# Minibinder replacements against a metallo-beta-lactamase domain

The binder covered a surface made of a helix, an adjacent strand and their surrounding loops on a metallo-beta-lactamase domain-containing protein from Pseudomonadota.

Target sequence: MFRNRIPFVGQADSGRWIQALDVLLKFDATTIVPGHGPLSGEARKDMQQTRDYLVYLRATMGEAARNLEPFEEAYQAADWSRFEKLPLFRVANRMNAYNTYLLMEHESK

Starting minibinder, 92 residues: SANILKSEDVKGFRYYVIYGPDGRPLHVVPRLGSKVILVHDDAEAIERLLAEIRRSDNPAAVFREFLRELARSNLGIDEAELDRVLDADEAQ

Binder strand 4 paired with the target backbone from Thr30 to Gly35, while strands 2 and 3 met target Val23, Leu24 and Phe27. All structures and binding effects were computed, not measured. Each mutant was compared with the parent sequence, the best design at that point.

## 1. L82R

L82R was predicted to diminish binding sharply. Leu82, in binder helix 3, had rested against target Val33 and Leu39, and the mutant could not be placed reliably on the target. A charged side chain probably suited this hydrophobic patch poorly.

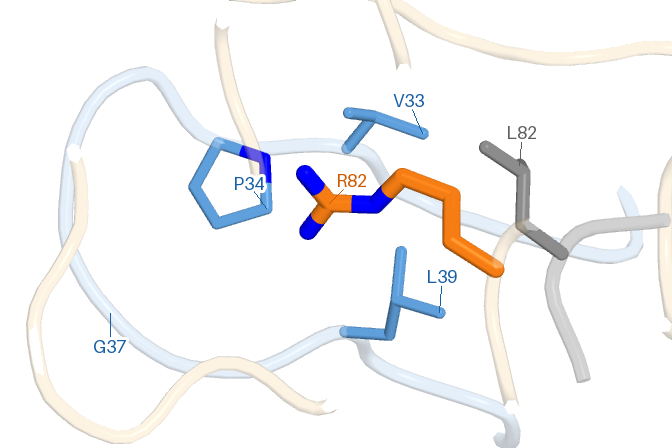
L82R, with the old side chain gray, the new one orange, and target Val33, Pro34, Gly37 and Leu39 blue. Only one of the repeated predictions is pictured each time, with dashes for its possible hydrogen bonds; the text goes by what most predictions agree on, which may be fewer bonds.

## 2. P21V

Predicted affinity rose with P21V. Pro21, in binder strand 2, had made no lasting contact, whereas valine lay against target Trp17. Valine favors strands and may have improved both backbone shape and hydrophobic packing, although neighboring contacts also shifted. This mutant became the parent sequence.

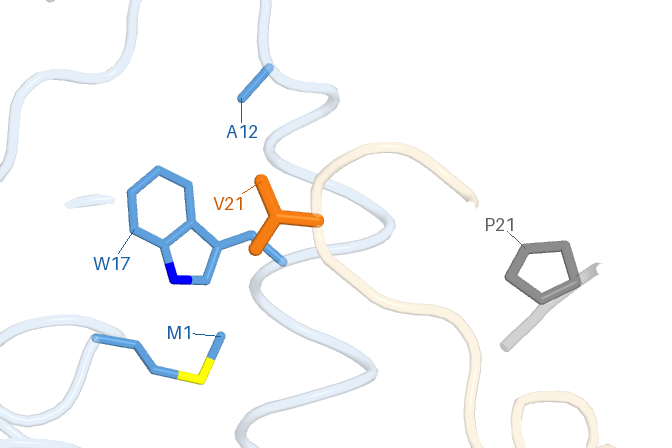
P21V near target Met1, Ala12 and Trp17, with the old binder superimposed on the new pose.

## 3. N3R+P30M+V36L

For N3R+P30M+V36L, predicted affinity was far lower. Binder loop residues Asn3 and Pro30 had touched target Gln19 and Phe27, respectively, and Val36 in strand 4 had grazed target Thr31 and Val33. With no dependable pose, the cause remained unclear.

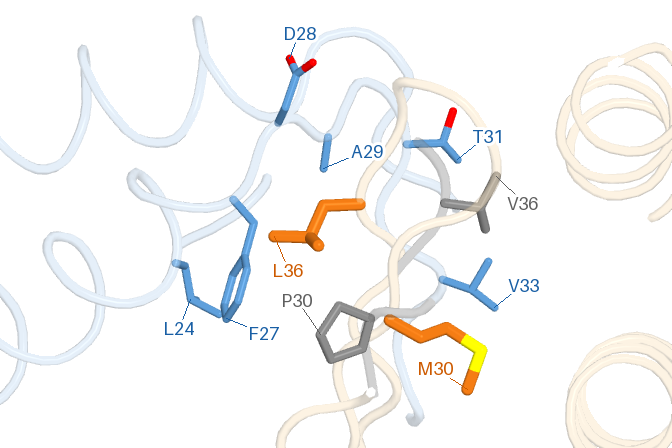
V36L and P30M near target Phe27, Thr31 and Val33, with the mutant superimposed on the earlier pose.

## 4. K35R+V39T

K35R+V39T was predicted to boost binding. Binder loop position 35 lost its salt bridge to target Asp28, and position 39 in strand 4 lost its packing against target Phe2 and Ile32, though both kept their backbone hydrogen bonds. These losses did not explain the gain; new contacts elsewhere, such as binder Leu5 with target Val23, may have contributed. Both replacements were carried forward.

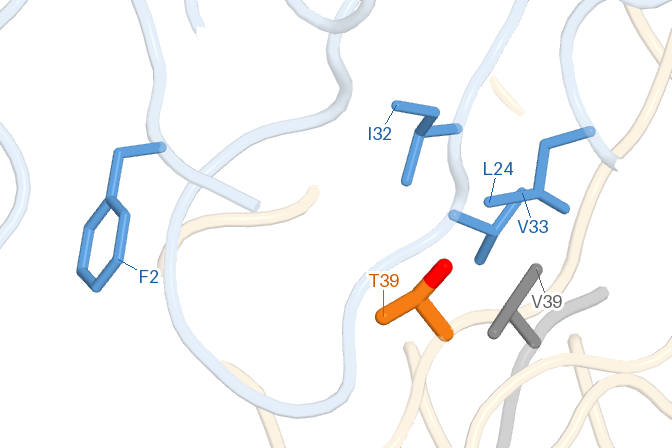
V39T beside target Phe2, Leu24, Ile32 and Val33.

## 5. I4L

I4L left predicted affinity essentially unchanged. Ile4, in a binder loop, had contacted Gln19, Ala20 and Val23 of the target helix, while leucine reached only Gln19. The wider contact seemed dispensable, and the parent sequence was retained.

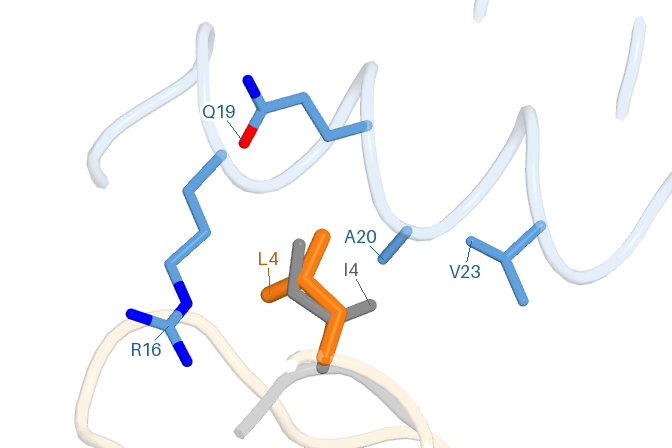
I4L beside target Arg16, Gln19, Ala20 and Val23.

## 6. I4E+V29A

Predicted affinity fell steeply with I4E+V29A. Binder Glu4 lost hold of the target helix, while Ala29 in binder strand 3 still met target Phe27. Either a charge beside the helix's nonpolar face or a smaller strand residue could have been responsible.

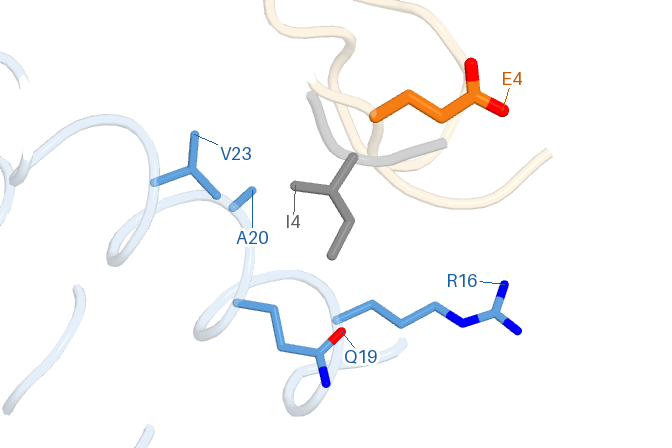
I4E with target Arg16, Gln19, Ala20 and Val23.

## 7. Y19E+R35K+V85I

The Y19E+R35K+V85I mutant had higher predicted affinity. In binder strand 2, Tyr19 had only skimmed the target. Glu19 formed a salt bridge with target Arg16, packed against Ala12, and hydrogen-bonded to the Asp13 backbone and, through its own backbone, to Trp17. Restored binder Lys35 regained the salt bridge to target Asp28, and Ile85 in helix 3 touched target Thr31 as valine had. The charge pairs plausibly helped, but no replacement was tested alone. All three entered the parent sequence.

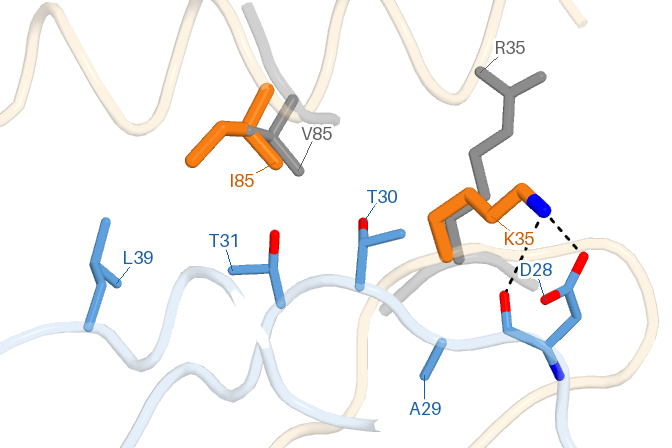
R35K and V85I near target Asp28, Thr30, Thr31 and Leu39.

## 8. K35N+L70K

K35N+L70K was predicted to diminish binding greatly. Binder Asn35 kept the backbone pairing but, being shorter and neutral, offered no salt bridge to target Asp28. In binder helix 2, Lys70 lost leucine's contact with target Gly35. Either loss may have mattered.

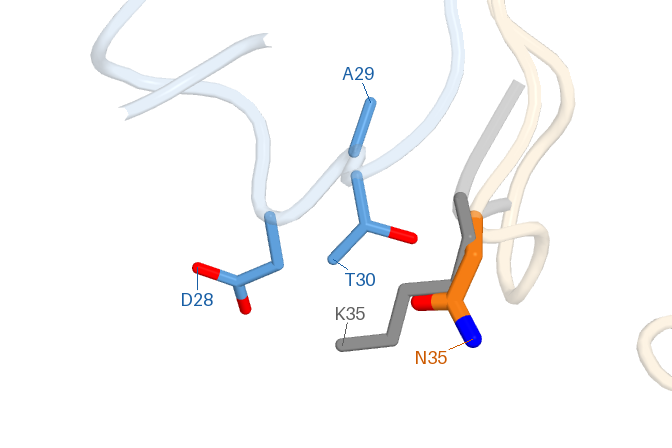
K35N beside target Asp28, Ala29 and Thr30.

## 9. V36W

With V36W, predicted affinity was much lower. Tryptophan in binder strand 4 lay against target Thr31, which valine had only brushed, but binder Arg14 and Tyr16 lost contact with target Phe27 and Val23, respectively. Accommodating the bulky ring may have shifted the sheet.

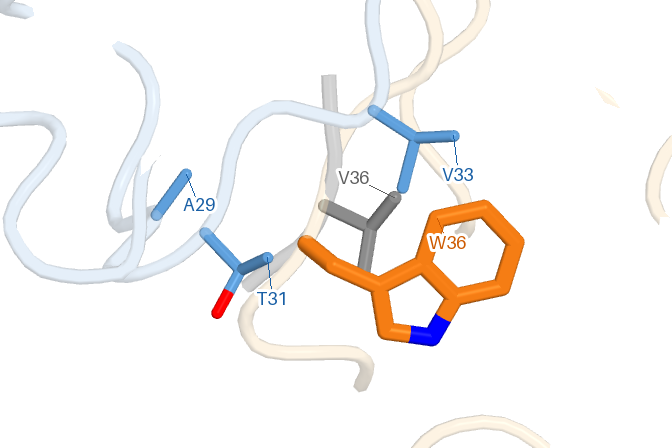
V36W near target Ala29, Thr31 and Val33.

## 10. P30K

Predicted affinity fell with P30K. Pro30 had held a binder loop against target Phe27, whereas lysine found no stable partner. Proline's rigid, nonpolar ring probably suited the aromatic surface better than a flexible, charged chain.

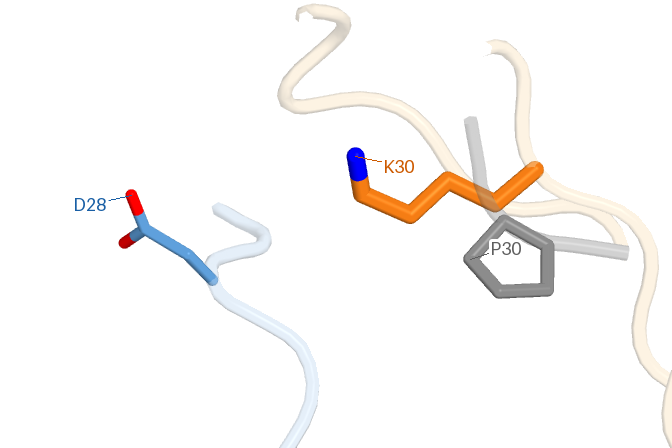
P30K near target Asp28, with the old binder superimposed on the new pose.

## 11. E19D+L26F+V36I

E19D+L26F+V36I gave far lower predicted affinity. Binder Asp19 kept the charge but lost the bonds to target Arg16, Asp13 and Trp17, perhaps because it was too short. Phe26 in binder strand 3 added target Met1 to leucine's contact with Phe2, and binder Ile36 stayed peripheral. Their added bulk could also have hurt.

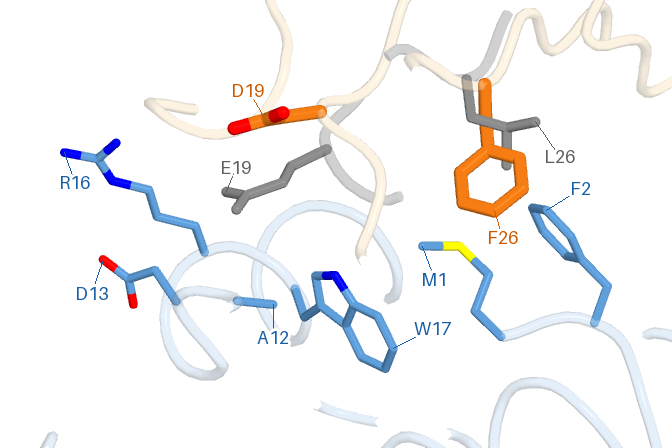
E19D and L26F with target Met1, Phe2, Asp13, Arg16 and Trp17.

## 12. E19V+G23Y

A large fall in predicted affinity followed E19V+G23Y. Binder Val19 touched target Arg16 but lacked glutamate's salt bridge and hydrogen bonds. In binder strand 3, Gly23 had grazed target Ala12, and tyrosine met Asp13 instead. Lost polar bonds or lost glycine flexibility may have been the cause.

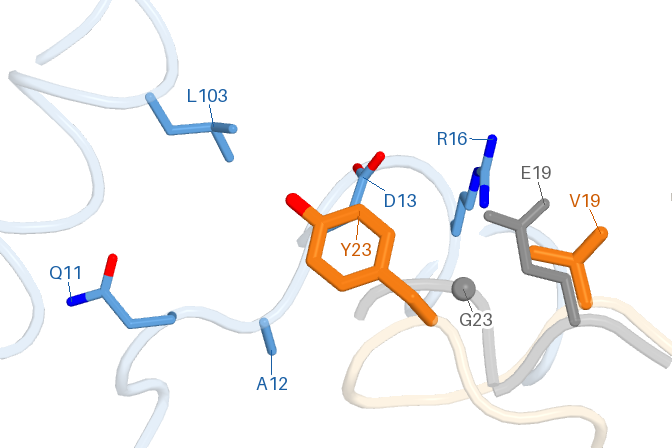
E19V and G23Y near target Ala12, Asp13 and Arg16, with the old binder superimposed on the new pose.

## 13. G20S+G76E

G20S+G76E was predicted to diminish binding. Ser20 in binder strand 2 lost glycine's backbone hydrogen bond to target Trp17, while binder loop residue Glu76 made fuller contact with target Gly37 and Pro38. Either glycine may have allowed a backbone shape that a side chain disfavored.

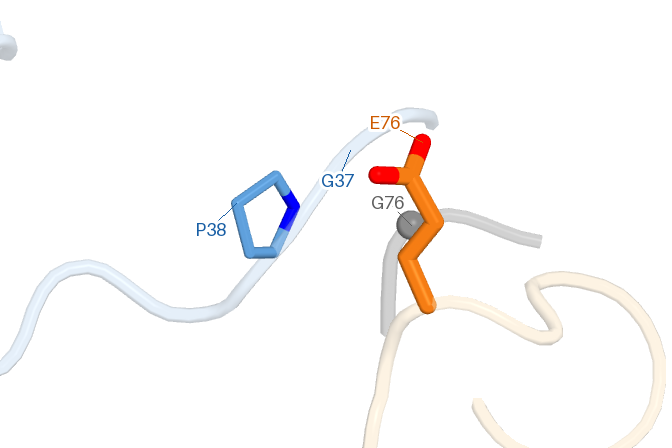
G76E beside target Gly37 and Pro38.

## 14. L38M

Predicted affinity was far lower for L38M. Both side chains, in binder strand 4, scarcely reached target Val33, so local contacts offered no explanation. Binder contacts with target Met1 and the Asp28 backbone disappeared, possibly through altered packing within the binder.

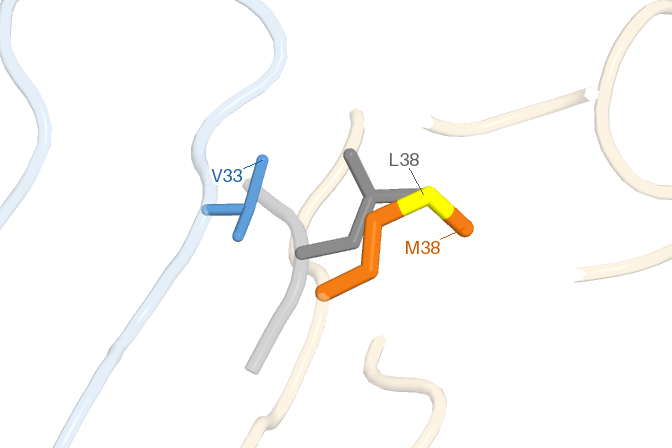
L38M near target Val33.

## 15. T39V+H40Y

With T39V+H40Y, predicted affinity fell sharply. Binder Thr39 by then packed against target Phe2 and Ile32, as did valine, and Tyr40 met target Gly35 as histidine had. These unchanged strand 4 contacts left the result unexplained, although binder strand 2 lost some packing.

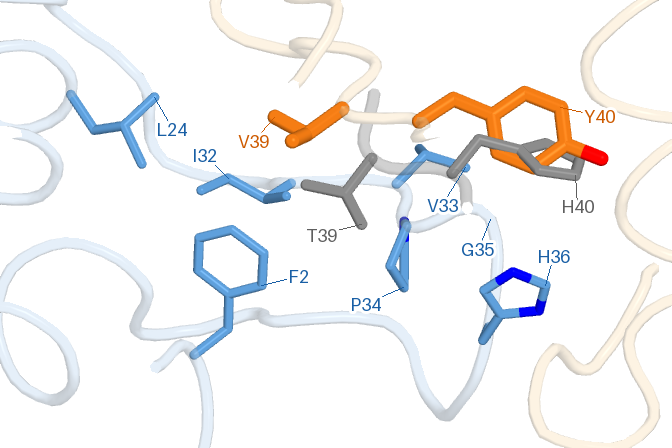
T39V and H40Y with target Phe2, Ile32, Gly35 and His36.

## 16. I18E

I18E was predicted to diminish binding severely. Ile18 in binder strand 2 had nestled against target Met1 and Ala20; glutamate held neither, and neighboring binder Glu19 lost its backbone bond to target Trp17. This site apparently needed a nonpolar side chain.

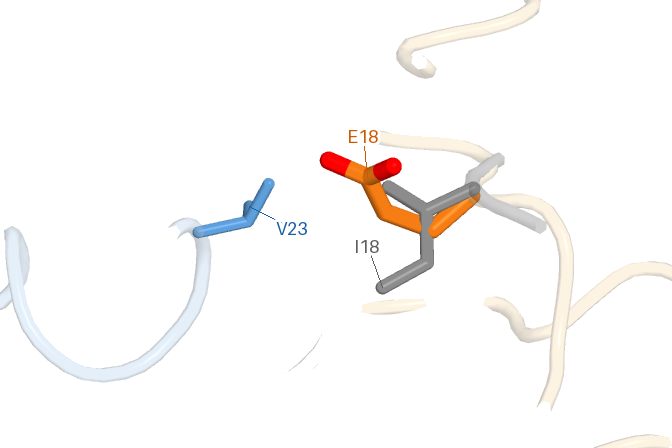
I18E near target Val23, with the old binder superimposed on the new pose.

## 17. Y16E+E19K+L32A

Y16E+E19K+L32A had much lower predicted affinity. In binder strand 2, Glu16 kept target Phe27 but lost Val23, and Lys19 lost glutamate's polar bonds, perhaps repelled by target Arg16. Binder loop residue Ala32 hardly reached target Phe27, which leucine had covered. The effects could not be separated.

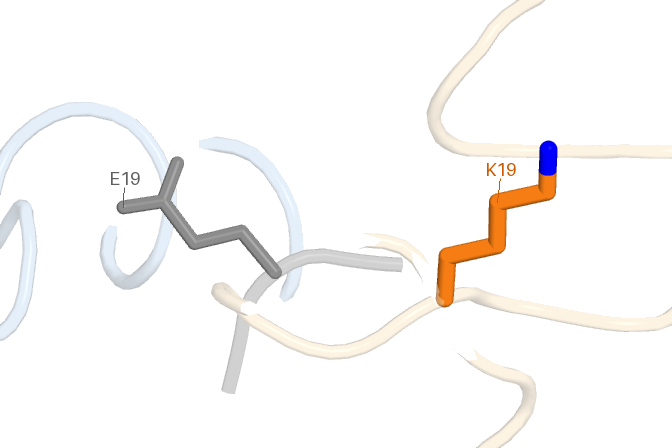
E19K, with the old binder superimposed on the new pose and no target residue close enough to draw.

## The final design

Mutant 7 was the best overall, with far higher predicted affinity than the start. It carried Y19E+P21V+V39T+V85I, position 35 having returned to lysine.

Final sequence: SANILKSEDVKGFRYYVIEGVDGRPLHVVPRLGSKVILTHDDAEAIERLLAEIRRSDNPAAVFREFLRELARSNLGIDEAELDRILDADEAQ

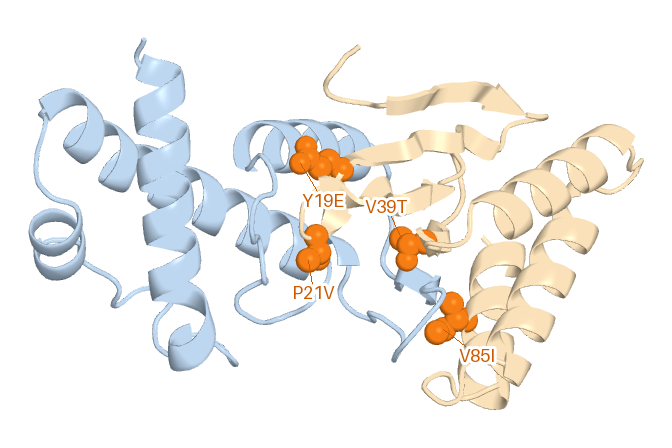
The final complex, with the target pale blue, the binder pale orange and side chains differing from the start as orange spheres.

## What this target wants from a binder

The predictions favored backbone pairing of binder positions 35, 37 and 39 with the target's Thr30 to Gly35 stretch, alongside long, complementary charged residues: Glu19 facing target Arg16 and Lys35 facing target Asp28. Evidence for those charges came only from combined replacements.

They also favored nonpolar packing: binder Ile18 against target Met1 and Ala20, Val21 against target Trp17, and Tyr16, Pro30 and Leu32 around target Phe27. Binder Asp41 and Asn74, never varied, added hydrogen bonds to the target loop around His36.

Single replacements argued against glutamate at binder position 18, lysine at 30, arginine at 82, tryptophan at 36 and methionine at 38. Combined replacements suggested, less firmly, keeping binder Gly20 and Leu70 and not shortening Glu19 or changing its charge.